# Design review of a minibinder against an Amycolatopsis polyketide cyclase

The binder covered a largely hydrophobic surface on its target, a polyketide cyclase from Amycolatopsis: a helix rich in aromatic residues, a phenylalanine on a nearby strand, and the adjoining loops.

Target sequence: MARKVIDLRSQFAATPAQLYAVLRDGARWPELTPLGSFELHRPGETEPEGVGAVRVFRTPPFASYEQIVELEPNRRFSYTLLRGFPLRDYRVDAVLTPVGGGTELHWHCEFSPKIPGTGWFYRWFFGYFHAKAVAGLGAGATA

Starting 80-residue binder: KKTLKEIKRLFKKYVKEFEKTLARYLKLAKKHKDDDHDDDDVSFDENGNPYFNDGLFLELFDTFNGAMMYFLEIREYFDQ

Predicted structure:
């Protein structure tokens, strides 16, 4: 089925380290976005919210299970979706590039729907939600 | 754990709730088109694309996703 793409670029006064720290701190996200709660479902291979970690974000009655799959300190935070939505091969790459004392964030998401004809709806929802997440990331990095 | 009867009931429940939420959206969008309304649940981004206030948006999403998740459970029941 056709892949859906969300691709966002934003500029922040915050440094790459400041933004990366927020990405790595799942407990911050319910205060920055419309998510209800956070739980670290499984710790990472070498550290709690490192590669392999499964983070659960709950908005009752549903929960998303997100696995961190790639980290480059202050440069890249990448995760996949294990369950919570009827989507295939959902992946987000958040890439941080230093620019003029601040940061350019490139937020790239791809997925395909498990149910034919529903891709447009999930693209619409995640487009809105990821824009909120990026705004929340910026706000969290300056606090 | 859940029977097919219960999975179908939950599917129908979420479809019905999605239809109710969608009807609210369409009614509010029609009123918004005709005049300016202070307590509208529908907003538009800079490109003119509609999006809901957080509450209505989450309700529309939750009911649709609920329907889709239980639809998958029905499909899996018959794939055995």

All structures and binding outcomes here were computed, and none was measured in an assay.

The binder's second helix supplied most of the starting interface, running from D54, which paired with target K132, to R75, near target R88. Each variant was built on the template, the best design up to that point, and its changes were carried forward only if it became the new template.

## Y14→F + F61→L + F64→Q

Binder Y14, in the first helix, rested on target F62. In the second helix, F61 met target F85, Y122 and F125, and F64 met target T118, F121 and Y122. Bearing these substitutions, the binder was predicted to bind far less strongly. No reliable complex emerged, perhaps because shrinking one ring and replacing another with an amide left aromatic surface poorly covered.

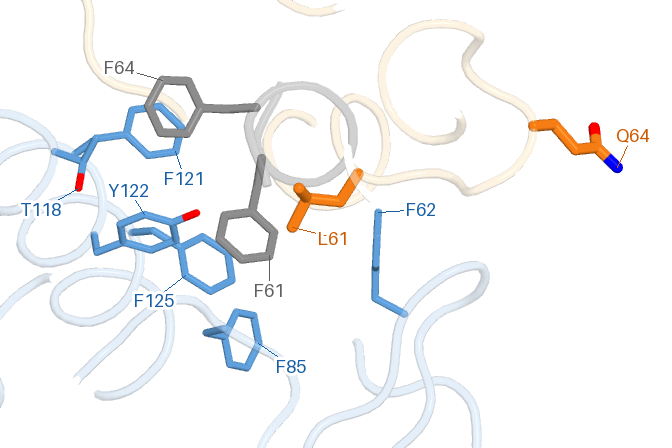
F61→L + F64→Q overlaid on the template's pose, with old side chains gray, new ones orange, and target residues, including F85, F121 and Y122, blue. Only one of the repeated predictions is pictured each time, with dashes for its possible hydrogen bonds; the text goes by what most predictions agree on, which may be fewer bonds.

## F52→W + F57→Y + L60→W

Binder loop residue F52 grazed target W124 and Y128, while on the second helix F57 lay against target F125 and Y128, and L60 against W124. The takeaway was that predicted binding deteriorated sharply. The binder's placement became uncertain. All three side chains grew, so crowding against the target helix was a possible cause.

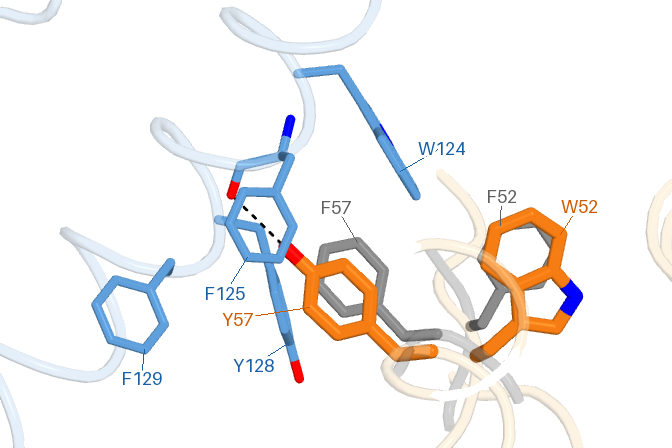
F52→W + F57→Y beside target W124, F125, Y128 and F129.

## F64→L + N65→T + F71→I

Binder F64 covered target T118, F121 and Y122, and F71 touched target I115. Between them, N65 hydrogen-bonded to target Y122 and the G84 backbone. The sequence containing these changes was modelled as binding far more loosely. It had no dependable pose. Lost aromatic packing may have contributed, but no single change could be blamed.

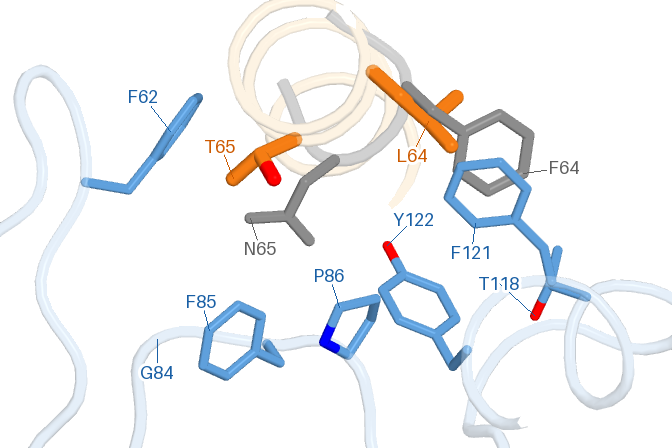
N65→T + F64→L overlaid on the template's pose, near target G84, F121 and Y122.

## P50→L + Y51→L + F64→N

On the binder's second strand, P50 brushed target W124 and Y51 leaned on target Y128. Binder F64 sat against target T118, F121 and Y122. In this variant, the computed interaction was greatly weakened. No clear arrangement was found, and a short, polar asparagine plausibly suited the patch under F64 poorly.

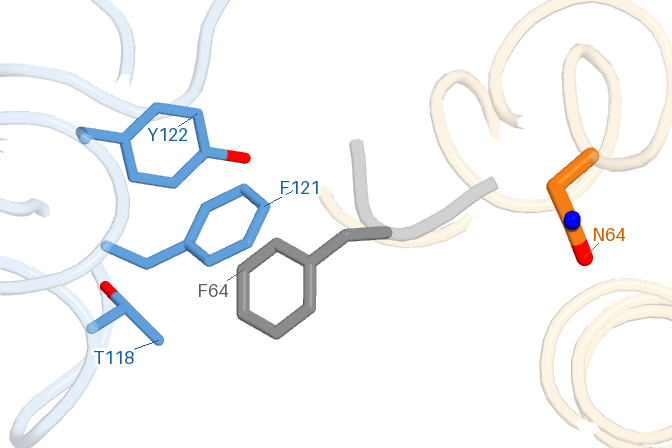
F64→N overlaid on the template's pose, with target T118, F121 and Y122.

## Y51→F + F52→R + N65→R

Binder Y51 contacted target Y128, F52 skimmed target W124 and Y128, and N65 nestled among target G84, F85 and Y122. With these substitutions, the binder was expected to bind much less strongly. Its contacts could not be trusted, though a long, charged arginine may have fitted badly in the space N65 had occupied.

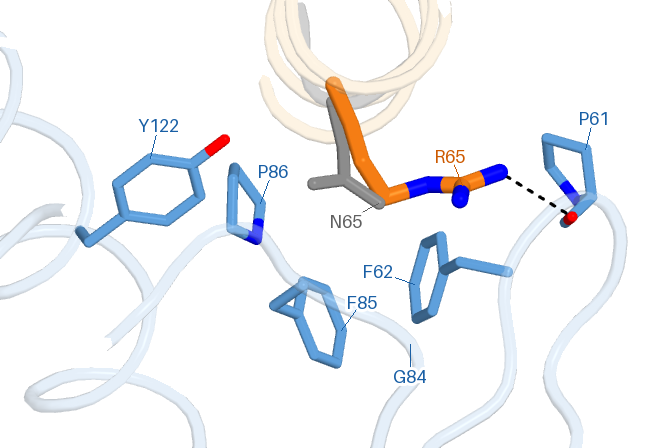
N65→R among target F62, G84, F85, P86 and Y122.

## F18→M + F57→H + L72→Q

Binder F18, in the first helix, just reached target F121. Binder F57 lay on target F125 and Y128, and L72 on target P86 and I115. Here, predicted binding deteriorated severely. The binder found no convincing position, possibly because histidine and glutamine brought polar groups into hydrophobic contacts.

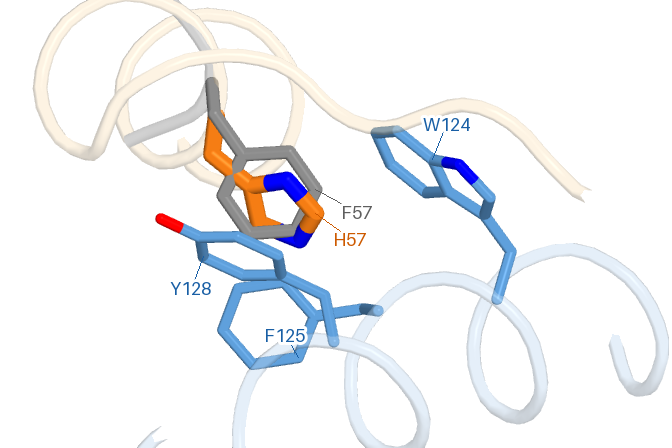
F57→H beside target W124, F125 and Y128.

## F57→Y + F64→L + R75→Q

Binder F57 met target F125 and Y128, F64 met target T118, F121 and Y122, and R75 sat near the like-charged target R88. The resulting sequence was predicted to bind far more loosely. No reliable pose remained. Any relief of charge repulsion was apparently outweighed by the other changes, both of which had appeared in earlier unsuccessful variants.

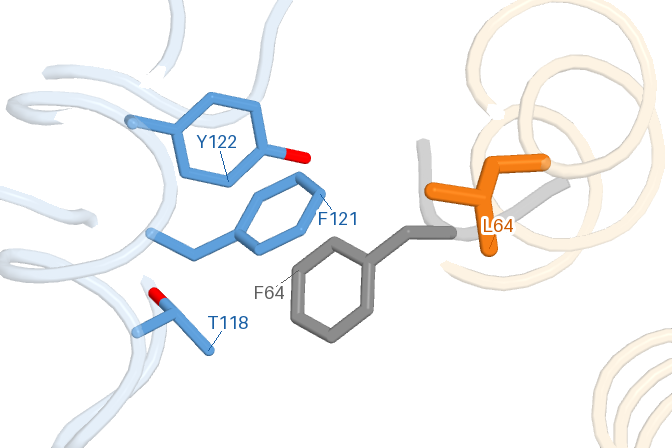
F64→L overlaid on the template's pose, against target T118, F121 and Y122.

## D62→N

Binder D62, in the second helix, rested against the ring of target F62. In the D62→N variant, the modelled interaction was strengthened, and this became the template. Asparagine kept the contact, while binder Y14 gained packing against target P61, and Y51 against target W124. A neutral amide is cheaper to shield from water than a carboxylate, which probably favored it beside an aromatic ring.

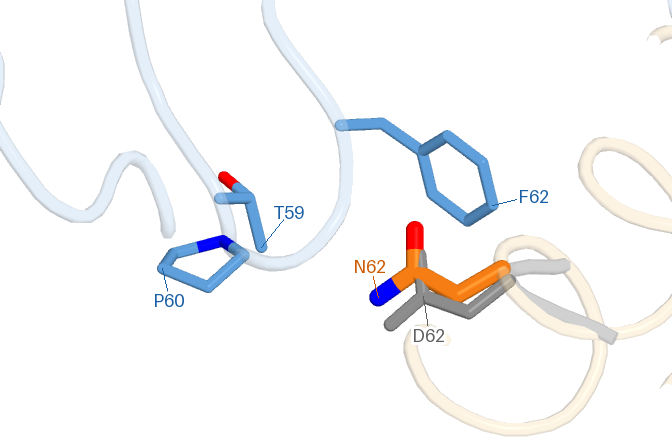
D62→N with target T59, P60 and F62.

## D34→E + N49→H + F71→Y

Binder D34, in the first helix, and N49, on the second strand, had no lasting target contact, while F71 touched target I115. Predicted binding improved, and all three changes entered the template. Y71 still lay against I115, and E34 and H49 made no steady contact, so the contacts did not explain the gain.

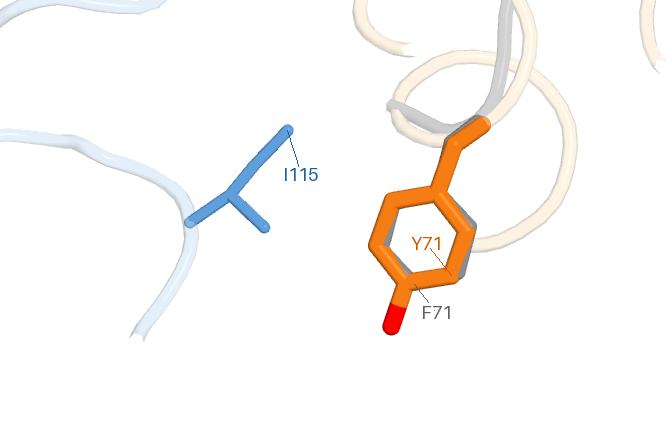
F71→Y against target I115.

## G66→Y

Binder G66, in the second helix, made only glancing contact with target F62. Bearing G66→Y, the binder was predicted to bind less strongly. Yet the tyrosine packed against target P61 and F62 and hydrogen-bonded to the P61 backbone, and binder D54 recovered a hydrogen bond to target Y128. These added contacts did not account for the loss, though accommodating a large, rigid ring may have carried a cost.

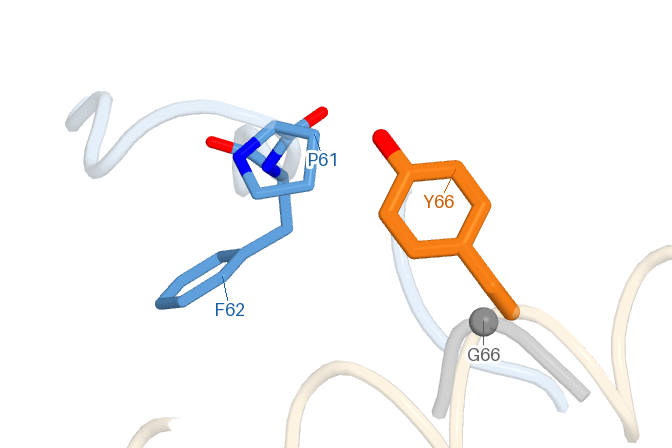
G66→Y beside target P61 and F62.

## F18→N

In the current template, binder F18 packed against target F121. This lone change made computed binding deteriorate drastically. No credible complex was left. Asparagine probably removed hydrophobic cover from F121, and its low helix propensity may also have unsettled the binder's first helix.

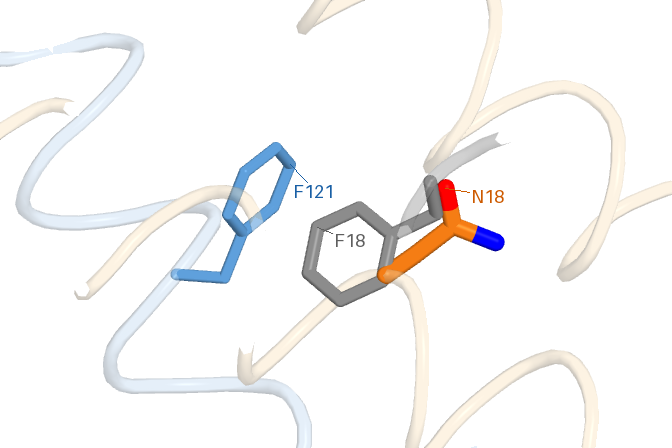
F18→N beside target F121.

## F57→I + N65→T + G66→L

Binder F57 lay across target W124, F125 and Y128, N65 hydrogen-bonded to target G84 and Y122, and G66 grazed target F62. The sequence containing these changes was predicted to bind more tightly and became the template.

I57 kept the same partners. T65 gave up target G84 and F85 but retained the Y122 hydrogen bond and met target F62 and P86, while L66 covered target P61 and F62. Binder F61 exchanged target F121 for F126, and D54 regained its bond to Y128. Leucine may have filled the space at 66 more comfortably than tyrosine, although no change was isolated.

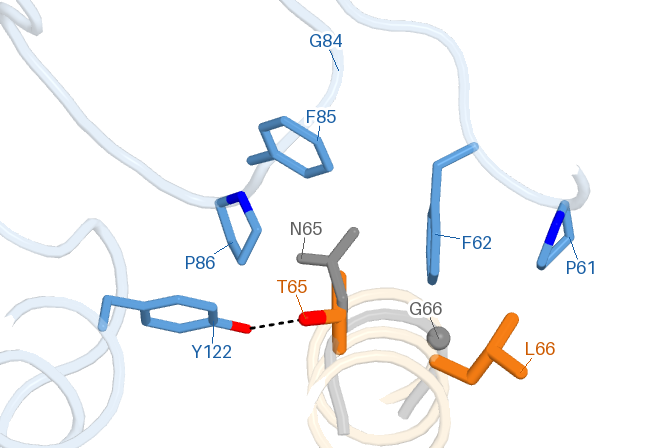
N65→T + G66→L with target P61, F62, P86 and Y122.

## D45→M + F61→I + T65→L

Binder D45, on the first strand, brushed target W124. Binder F61 sat among target F62, F85, Y122, F125 and F126, and T65 hydrogen-bonded to Y122. In this variant, the predicted interaction was severely weakened. The pose was unreliable, plausibly because the central ring and a neighboring hydrogen-bonding group were removed together.

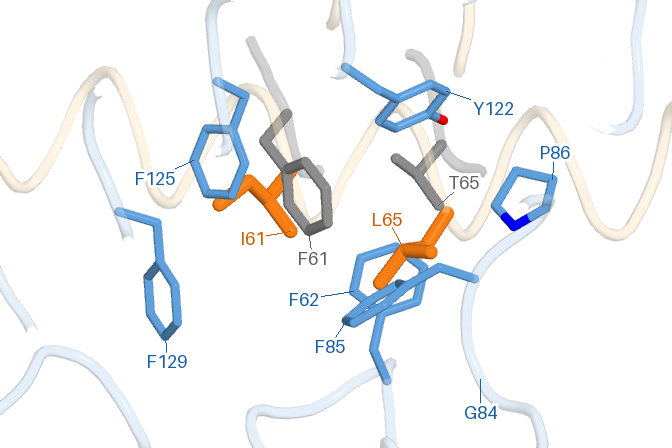
F61→I + T65→L overlaid on the template's pose, among target F62, F85, Y122 and F125.

## M68→A

Binder M68, in the second helix, rested on target I115 and T118. Bearing M68→A, the binder was expected to bind with about the same strength, and the template kept methionine. Alanine only skimmed target P86, I115 and Y122. Either the methionine contributed little, or alanine's preference for helices offset the lost packing.

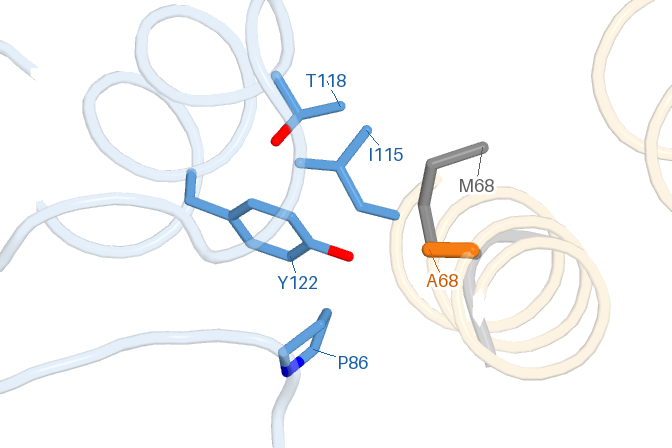
M68→A near target P86, I115, T118 and Y122.

## N62→I + M69→F + R75→K

Binder N62 touched target F62, M69 touched target P86, and R75 remained near target R88. Modelled binding held roughly steady, and the template stayed as it was. I62 also reached target P61, F69 spread across target F62, F85 and P86, and K75 had no persistent contact. Broader packing and the loss of a like-charge pairing brought no evident net benefit.

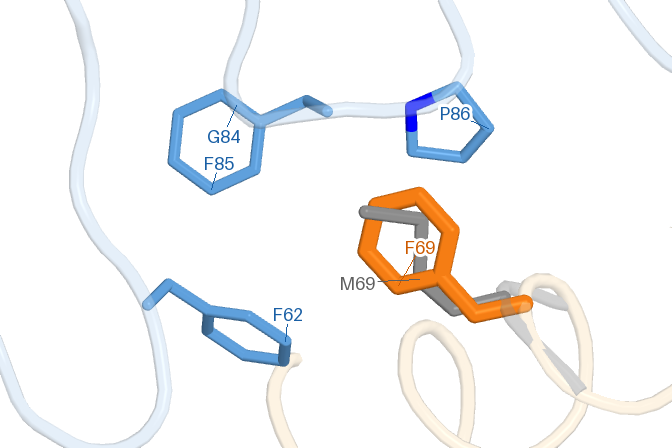
M69→F with target F62, G84, F85 and P86.

## Y51→F + F61→L + L72→T

Binder Y51 lay on target W124 and Y128 and hydrogen-bonded to the W124 backbone. Binder F61 occupied the target's aromatic cluster, and L72 met target P86, K114 and I115. This sequence was computed to bind far more loosely. It lacked a trustworthy pose, and losing the tyrosine hydroxyl, the central ring or the leucine's bulk could each have contributed.

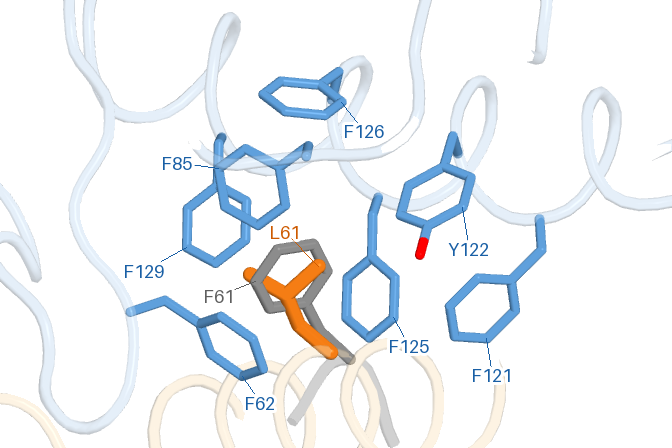
F61→L among target F62, F85, Y122, F125 and F126.

## F18→V + F61→L + L66→V

Binder F18 covered target F121, F61 sat in the cluster around target F85 and F125, and L66 lay over target P61 and F62. In this variant, the predicted interaction was greatly weakened. Its placement was uncertain. Every replacement was hydrophobic but smaller, suggesting that size and shape mattered at one or more of these positions.

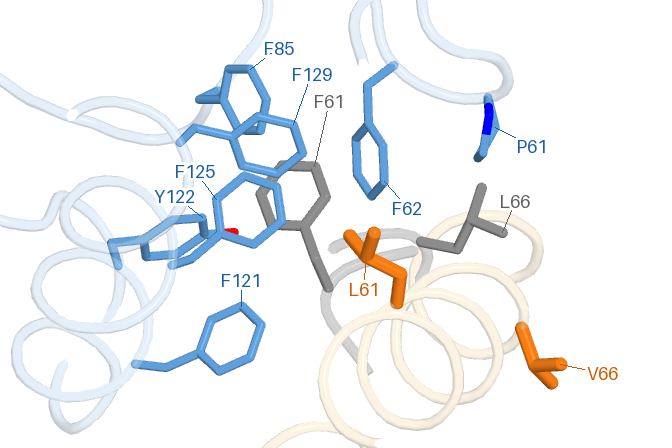
F61→L + L66→V near target P61, F62, F85, Y122 and F125.

## The final design

The best design combined D34→E + N49→H + F57→I + D62→N + N65→T + G66→L + F71→Y. It was predicted to bind far better than the starting binder, with a confidently modelled interface.

Final sequence: KKTLKEIKRLFKKYVKEFEKTLARYLKLAKKHKEDDHDDDDVSFDENGHPYFNDGLILELFNTFTLAMMYYLEIREYFDQ

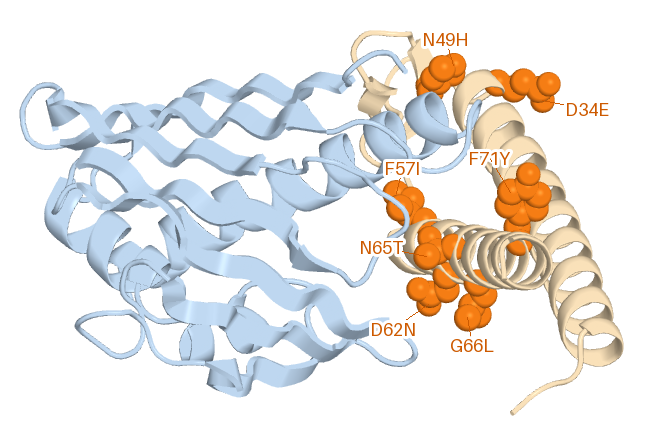
The whole final complex, with the target pale blue, the binder pale orange, and side chains that differ from the start as orange spheres.

## What this target wants from a binder

The predictions favored a hydrophobic helical face with phenylalanine at binder positions 61 and 64, against the target's aromatic cluster, supported by F18 on target F121. Every variant that replaced one of these rings fared far worse, although only F18 was changed alone. Binder Y51 and L60 on target W124, and L72 on target P86 and I115, also stayed in place, with the same caveat that they were only changed in combinations.

Around that core, the predictions favored a neutral residue at binder position 62 and, as a set, isoleucine at 57, a small hydrogen-bonding threonine at 65 and leucine at 66. Binder position 68 tolerated alanine, and 69 accepted phenylalanine alongside other changes. At the rim of the final model, binder D54 and E46 formed salt bridges with target K132 and R123, respectively, though neither was varied.

The changes to avoid were asparagine at binder position 18, aspartate at 62, tyrosine at 66, and combinations that shrank the core rings or made them polar. Extra contacts alone did not ensure stronger predicted binding.